Substitutions in a minibinder against an oyster H-type lectin domain

Target, an H-type lectin domain-containing protein from Crassostrea gigas: MKPKLAVLNAKTKEIERDLAVQRNQIKTLQNRESGVVGIHTNPRPSWPYTQSVTFQTPFESKPTVTYGLYLLDTGYTRNTRVTTEVTDVTKTGLQVKLNTWADTELYGARISWMACGQ

Starting binder, 80 residues: DDYSSSLFLFLADNAKYMQVFEEIASNDSLSDEEKNEQASLFNKTVLKKYLDKDAEVKIGFTLKGDKITLDIFVKRPKKH

Co-folded model of the target and the binder:
Amino acid sequence: MKPKLAVLNAKTKEIERDLAVQRNQIKTLQNRESGVVGIHTNPRPSWPYTQSVTFQTPFESKPTVTYGLYLLDTGYTRNTRVTTEVTDVTKTGLQVKLNTWADTELYGARISWMACGQ
Amino acid sequence: DDYSSSLFLFLADNAKYMQVFEEIASNDSLSDEEKNEQASLFNKTVLKKYLDKDAEVKIGFTLKGDKITLDIFVKRPKKH
Repeated sequence: MKPKLAVLNAKTKEIERDLAVQRNQIKTLQNRESGVVGIHTNPRPSWPYTQSVTFQTPFESKPTVTYGLYLLDTGYTRNTRVTTEVTDVTKTGLQVKLNTWADTELYGARISWMACGQ
Repeated sequence: DDYSSSLFLFLADNAKYMQVFEEIASNDSLSDEEKNEQASLFNKTVLKKYLDKDAEVKIGFTLKGDKITLDIFVKRPKKH
């Protein structure tokens, strides 16, 4: 049993890799796209920062978009203050606006976004 | 780069988080408002994992028409 368990484990890993490849192919056919946008520099970027996203493959209709924080880099001695916006979601793209206010020293902010079509 | 001391967060589990966002965004049984509420709750949960438990944190999610916002305020516990 123990020697055959090692062979079975190796075959299982091969199957898992093949399934991962097939799953990625299915996600492409299901009209999904994701990405990371934003800026991170020293000296600090100018705020607000805007970025247009053009989807690599246009959706057939307006996709559903959600997003979250990916990276945040602020000065130690100030409170953290970040605003993020996603607007103008269409089947071809979206707009991102990143901003700060008051005395926050914002060196970087990035978001991860996900767009799902129907 | 020669930064002064800073708060720096990088979400190491991004692939897991993108799976959750995909599940929310693709759930046809949820309205757009329900999807935004679930995404907001998840964003708050993720961010709180990376912050000091003693920090005062305010995280806002707002759906206004076709605009989606996520706003973050973290009050630092000490002056420099």

The site lay mainly along target strands T64–T74, T80–T87 and S112–C116. The binder paired its first strand with target Y70 and L72 and its third with target T80–V86, while its first helix lay over target T66 and M114. All structures and outcomes here were computed, and no affinity was measured.

Mutant 1 made I68L, F73R and R76E in the starting binder, the initial baseline. I68 had touched target Y67 and V86, F73 target N79 and R81, and R76 target Y76 and N79. The modelled interface deteriorated sharply. No reliable pose emerged, leaving the cause unclear, although R73 may have been repelled by target R81.

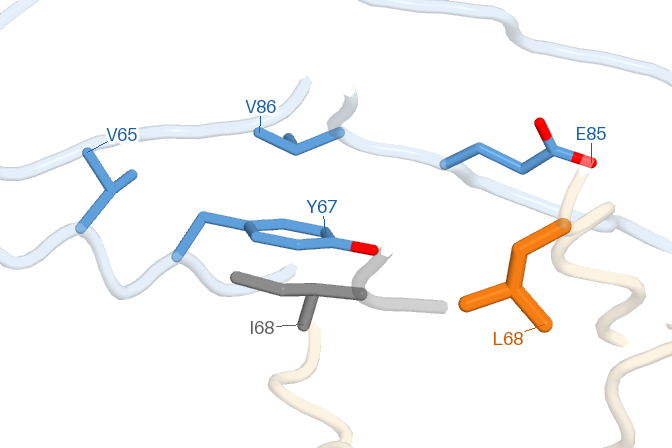
I68L overlaid on the earlier pose near target Y67 and V86, with the old side chain gray, the new orange and target residues blue. Only one of the repeated predictions is pictured each time, with dashes for its possible hydrogen bonds; the text follows the consensus of the predictions, so the two can differ.

Mutant 2 carried L7I, F10A and F21N. L7 had paired backbones with target T74, F10 had rested on target Y70, and F21 had covered target T66–G68 and M114. The set was expected to reduce affinity. All three replacements only grazed the target, suggesting that the lost aromatic surface mattered.

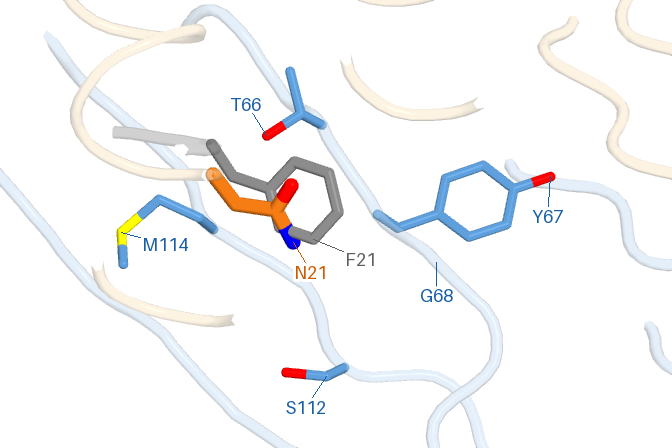
F21N beside target T66, Y67, G68, S112 and M114.

Mutant 3 combined L7N, F8G and A25Q. L7 had hydrogen-bonded to target T74, F8 had contacted target H40, L71 and D73, and A25 target T64 and C116. The modelled interface improved, and this became the baseline. G8 took over the T74 bond, F10 paired with target L72, and Q25 hydrogen-bonded to target T66 and the T64 and M114 backbones. Shifted strand pairing and the longer side chain at 25 could both have helped.

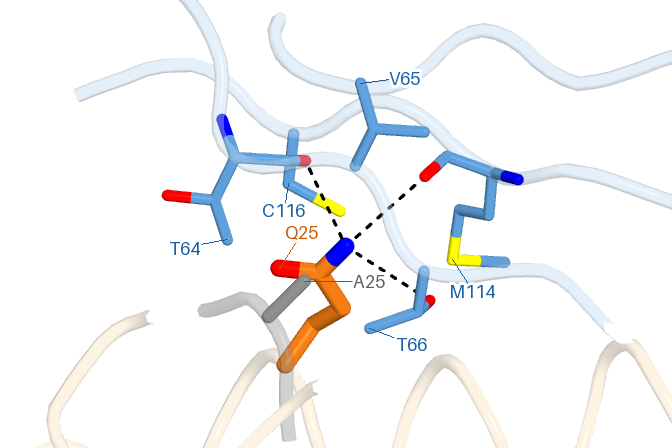
A25Q among target T64, T66, M114 and C116.

Mutant 4 introduced Y17F, F73Y and K75P. Y17 had lain against target G68, L69 and S112, hydrogen-bonding to the L69 backbone; F73 had touched target N79 and R81, and K75 had brushed N79. Predicted affinity fell. F17 lost the hydrogen bond and Y73 gained one to N79, which explained little. Proline may have strained the third strand.

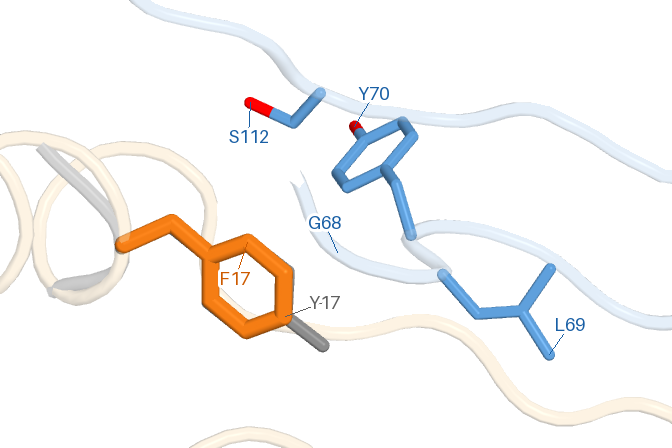
Y17F next to target G68, L69, Y70 and S112.

Mutant 5 tested Y3L, T69Q and I72V. Y3 had touched target H40, T69 had skimmed target E85 and nearby residues, and I72 had met target L69 and V82. The modelled interface was essentially unchanged. L3 kept H40, Q69 leaned on E85, and V72 lost L69 but retained the backbone bond to V82, perhaps the more important contact.

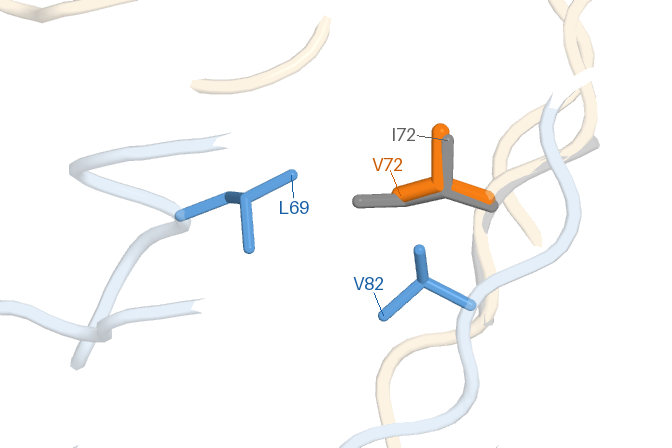
I72V with target L69 and V82.

Mutant 6 contained L9D, Y17F and N43E. L9 had contacted target L71 and D73, while Y17 and N43 had both hydrogen-bonded to the target L69 backbone. Expected affinity stayed about level. D9 bonded to target T74 and T80, E43 kept the L69 bond, and F17 added target Y70. These gains possibly offset the loss of G8's backbone bond.

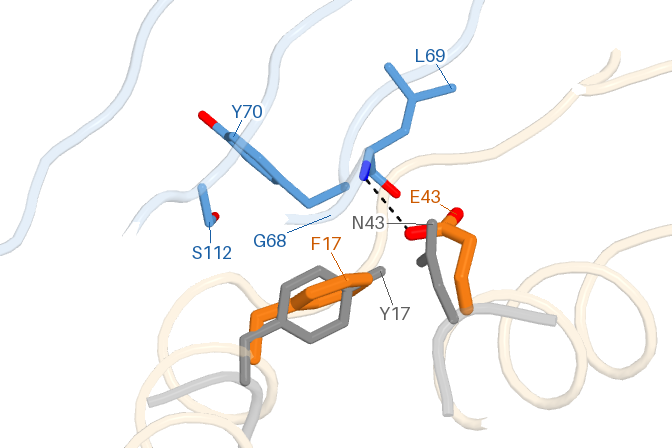
Y17F and N43E around target G68, L69, Y70 and S112.

Mutant 7 brought together K67H, T69D and I72L. K67 had lain against target E85 and T87, T69 loosely near E85, and I72 against target L69 and V82. The modelled interface deteriorated. L72 lost L69, and despite new hydrogen bonds, removing a lysine and placing D69 beside the acidic E85 probably made the local charge unfavorable.

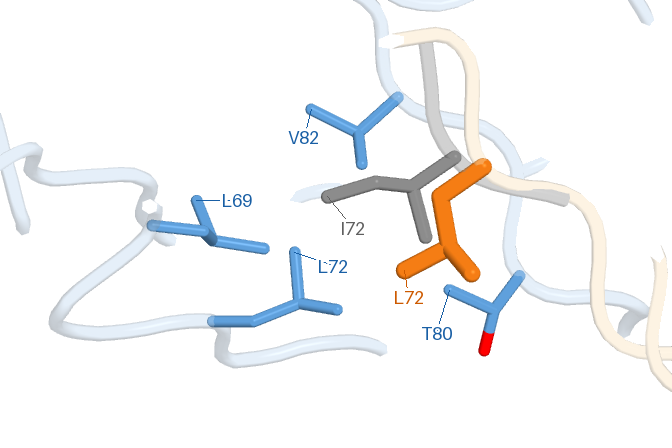
I72L near target L69, L72, T80 and V82.

Mutant 8 joined L9D and Y17F with F21Q. L9 had touched target L71 and D73, Y17 target G68, L69 and S112, and F21 target Y67 and M114. This was expected to reduce affinity greatly. Q21 bonded to target T66 but left Y67, and D9 found no stable partner. Since mutant 6 had tolerated the first two substitutions, albeit alongside N43E, losing the ring at 21 was the likeliest cause.

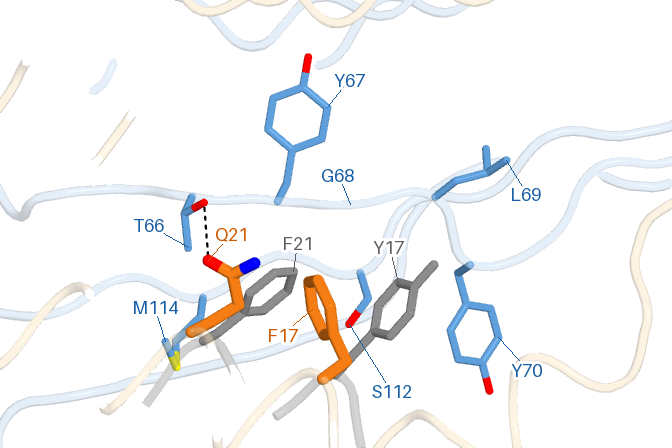
Y17F and F21Q over target T66–Y70, S112 and M114.

Mutant 9 made S4N, A39V and F73A. S4 had lacked a lasting contact, A39 had touched target T66, and F73 target N79 and R81. The modelled interface deteriorated. A73 met target W101 instead, and although V39 kept T66, binder D32 and N36 lost their bonds to target T64 and V65. The missing ring or a nudged second helix could have been responsible.

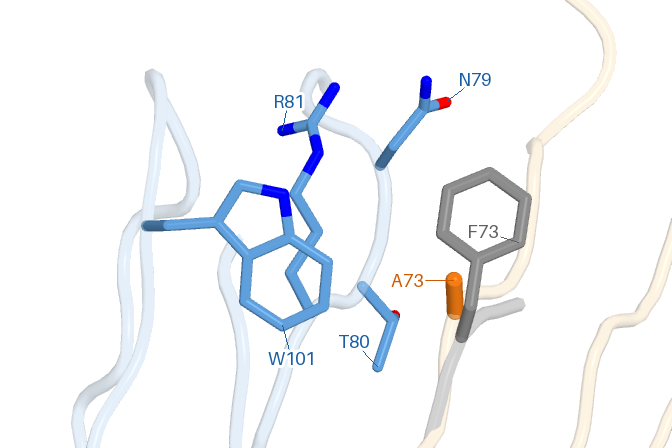
F73A with target N79, T80, R81 and W101.

Mutant 10 carried L11F, D32A and K35P. L11 had rested on target Y70 and L71, D32 had hydrogen-bonded to target T64, and K35 had grazed target T64 and T66. Predicted affinity dropped steeply. F11 kept both partners, but A32 lost the bond, and proline probably disturbed the second helix.

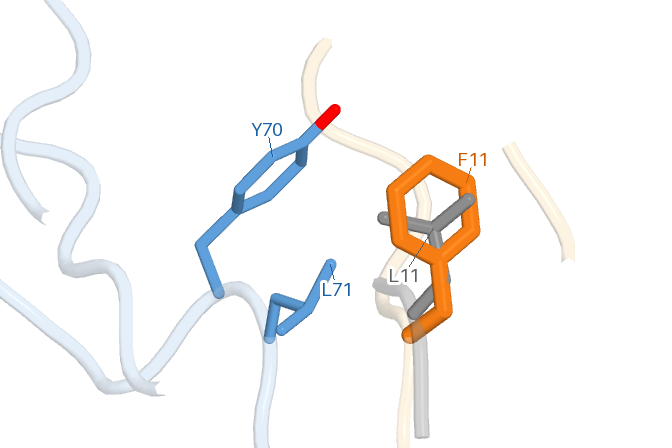
L11F against target Y70 and L71.

Mutant 11 combined S6Y, K67E and R76Y. S6 had brushed target D73 and Y76, K67 had contacted target E85 and T87, and R76 had hydrogen-bonded to target N79 and T80. The modelled interface deteriorated badly. Y6 reached target Y76, but the new tyrosine at 76 lost both bonds, and E67 lost contact with E85, plausibly through repulsion.

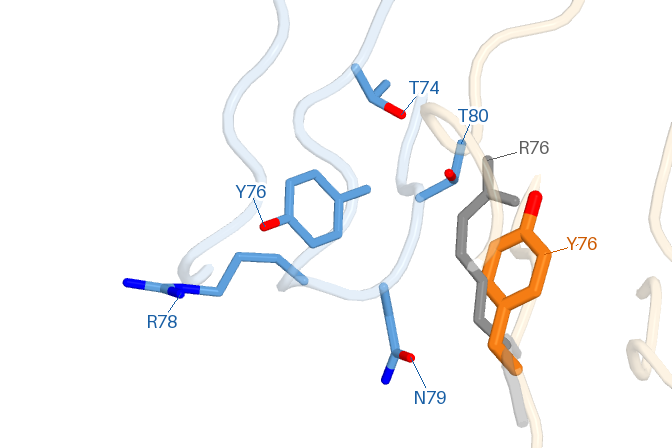
R76Y near target Y76, R78, N79 and T80.

Mutant 12 introduced L9W, L11I and F73Y. L9 had touched target L71 and D73, L11 target Y70 and L71, and F73 target N79 and R81. Little change in affinity was expected. W9 traded L71 for target H40, while I11 and Y73 kept their partners, Y73 also hydrogen-bonding to N79. Similar chemistry apparently sufficed.

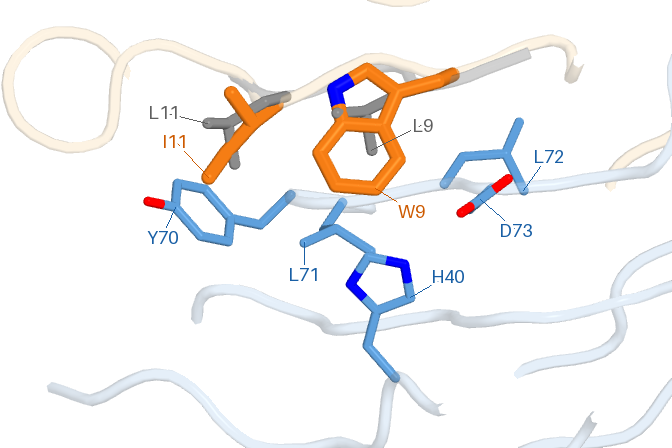
L9W and L11I along target H40 and Y70–D73.

Mutant 13 tested G8Y, Y17M and N43W. G8 had paired with target T74, and Y17 and N43 had hydrogen-bonded to target L69. The modelled interface deteriorated greatly. All three bonds vanished, as did F10's pairing with target L72. Y8 lay on target D73 and W43 on target G68 and L69, while M17 held no contact. Bulk at 8 or 43 may have displaced the binder.

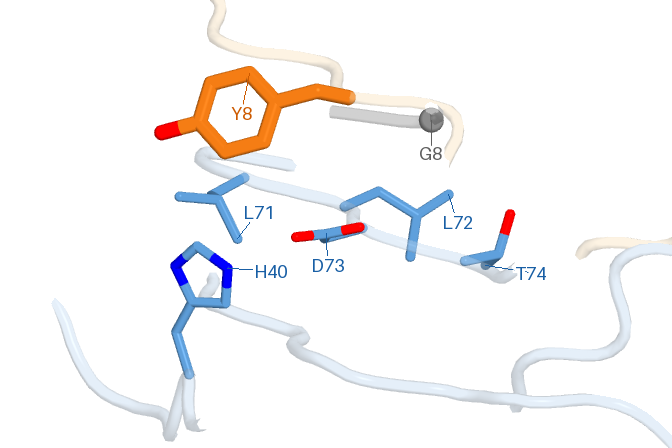
G8Y beside target H40 and L71–T74.

Mutant 14 contained G8I, A12K and E22L. G8 and A12 had paired backbones with target T74 and Y70, and E22 had formed a salt bridge with target R32. A large loss of affinity was predicted. I8 touched target L71 and D73, K12 disengaged, and L22 exchanged the bridge for target C116. The strand slid back to its starting register, possibly because of the side chain at 8.

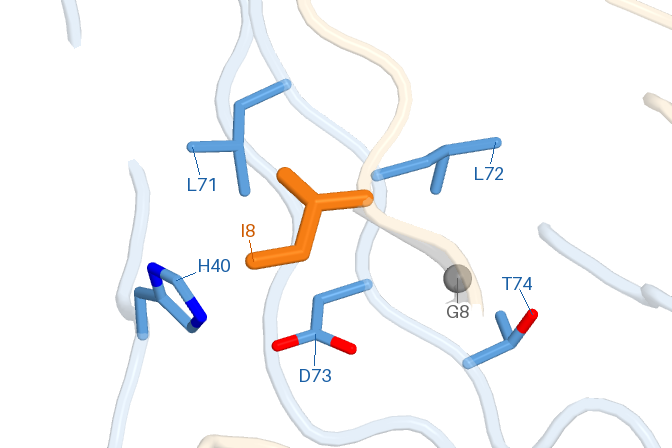
G8I beside target H40 and L71–T74.

Mutant 15 made Y3H, Q25H and V74A. Y3 had touched target H40, Q25 had bonded to target T64, T66 and M114, and V74 had met target T80. The modelled interface held steady. H3 moved to target Y107, H25 kept two of those bonding partners, and A74 retained the backbone bond to T80, which seemed enough.

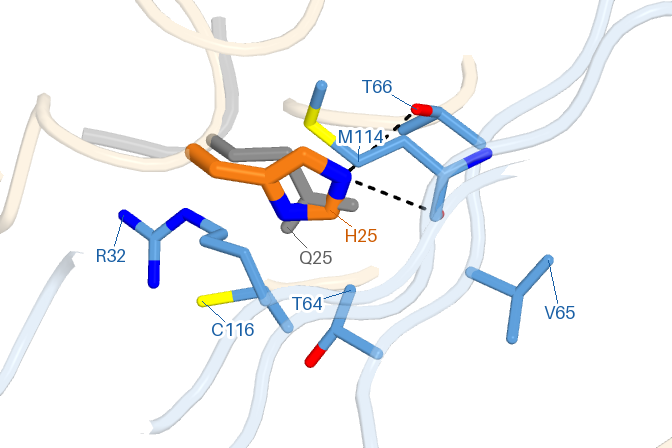
Q25H among target T64–T66, M114 and C116.

Mutant 16 combined Y17F, Q25M and N36K. Y17, Q25 and N36 had hydrogen-bonded to the target backbone at L69, at T64 and M114, and at V65, respectively. The set was expected to enhance affinity, and it became the baseline. Those bonds disappeared and K36 made only glancing contact, but F17 added target Y70 and M25 spread across target T64–T66 and M114–C116. Broader nonpolar packing probably compensated, though no substitution was tested alone.

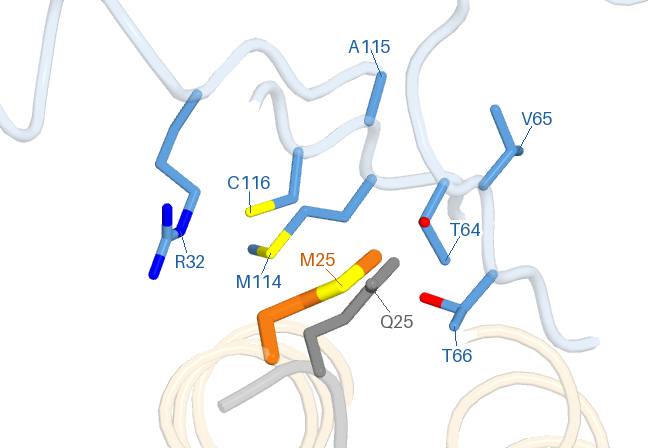
Q25M among target T64–T66 and M114–C116.

Mutant 16 was the best overall, carrying L7N, F8G, Y17F, Q25M and N36K. Its modelled interface was confident and far better than the starting one.

Final binder: DDYSSSNGLFLADNAKFMQVFEEIMSNDSLSDEEKKEQASLFNKTVLKKYLDKDAEVKIGFTLKGDKITLDIFVKRPKKH

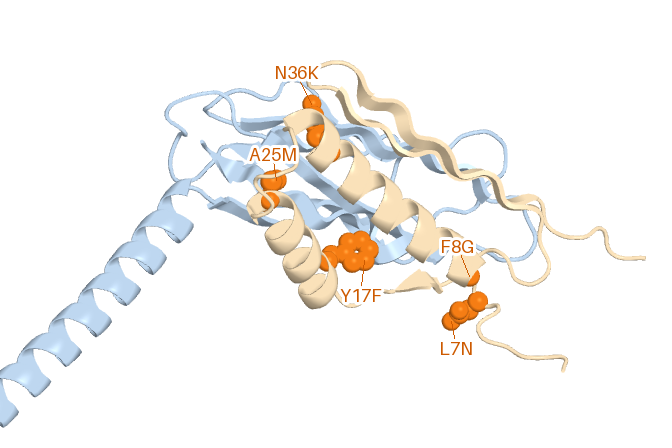
The final complex, with the target pale blue, the binder pale orange and the substituted side chains as orange spheres.

The predictions favored a binder that paired backbones along two target strands: binder positions 8, 10 and 12 with target T74, L72 and Y70, and binder 68, 70, 72 and 74 with target V86, T84, V82 and T80. They favored glycine at binder 8, aromatic rings at 10 and 17 near target Y70, at 21 over target Y67 and M114, and at 73 by target N79 and R81. At 25 they preferred a side chain longer than alanine, reaching between target T64 and C116. The best design also kept binder E22 against target R32, K67 against target E85, D32 bonded to target T64 and R76 to target T80.

Binder positions 3 and 9 appeared tolerant. With the caution that substitutions always came in groups, the predictions argued against bulk at 8, polar replacements at 21, acids facing target E85, and proline in the second helix or third strand.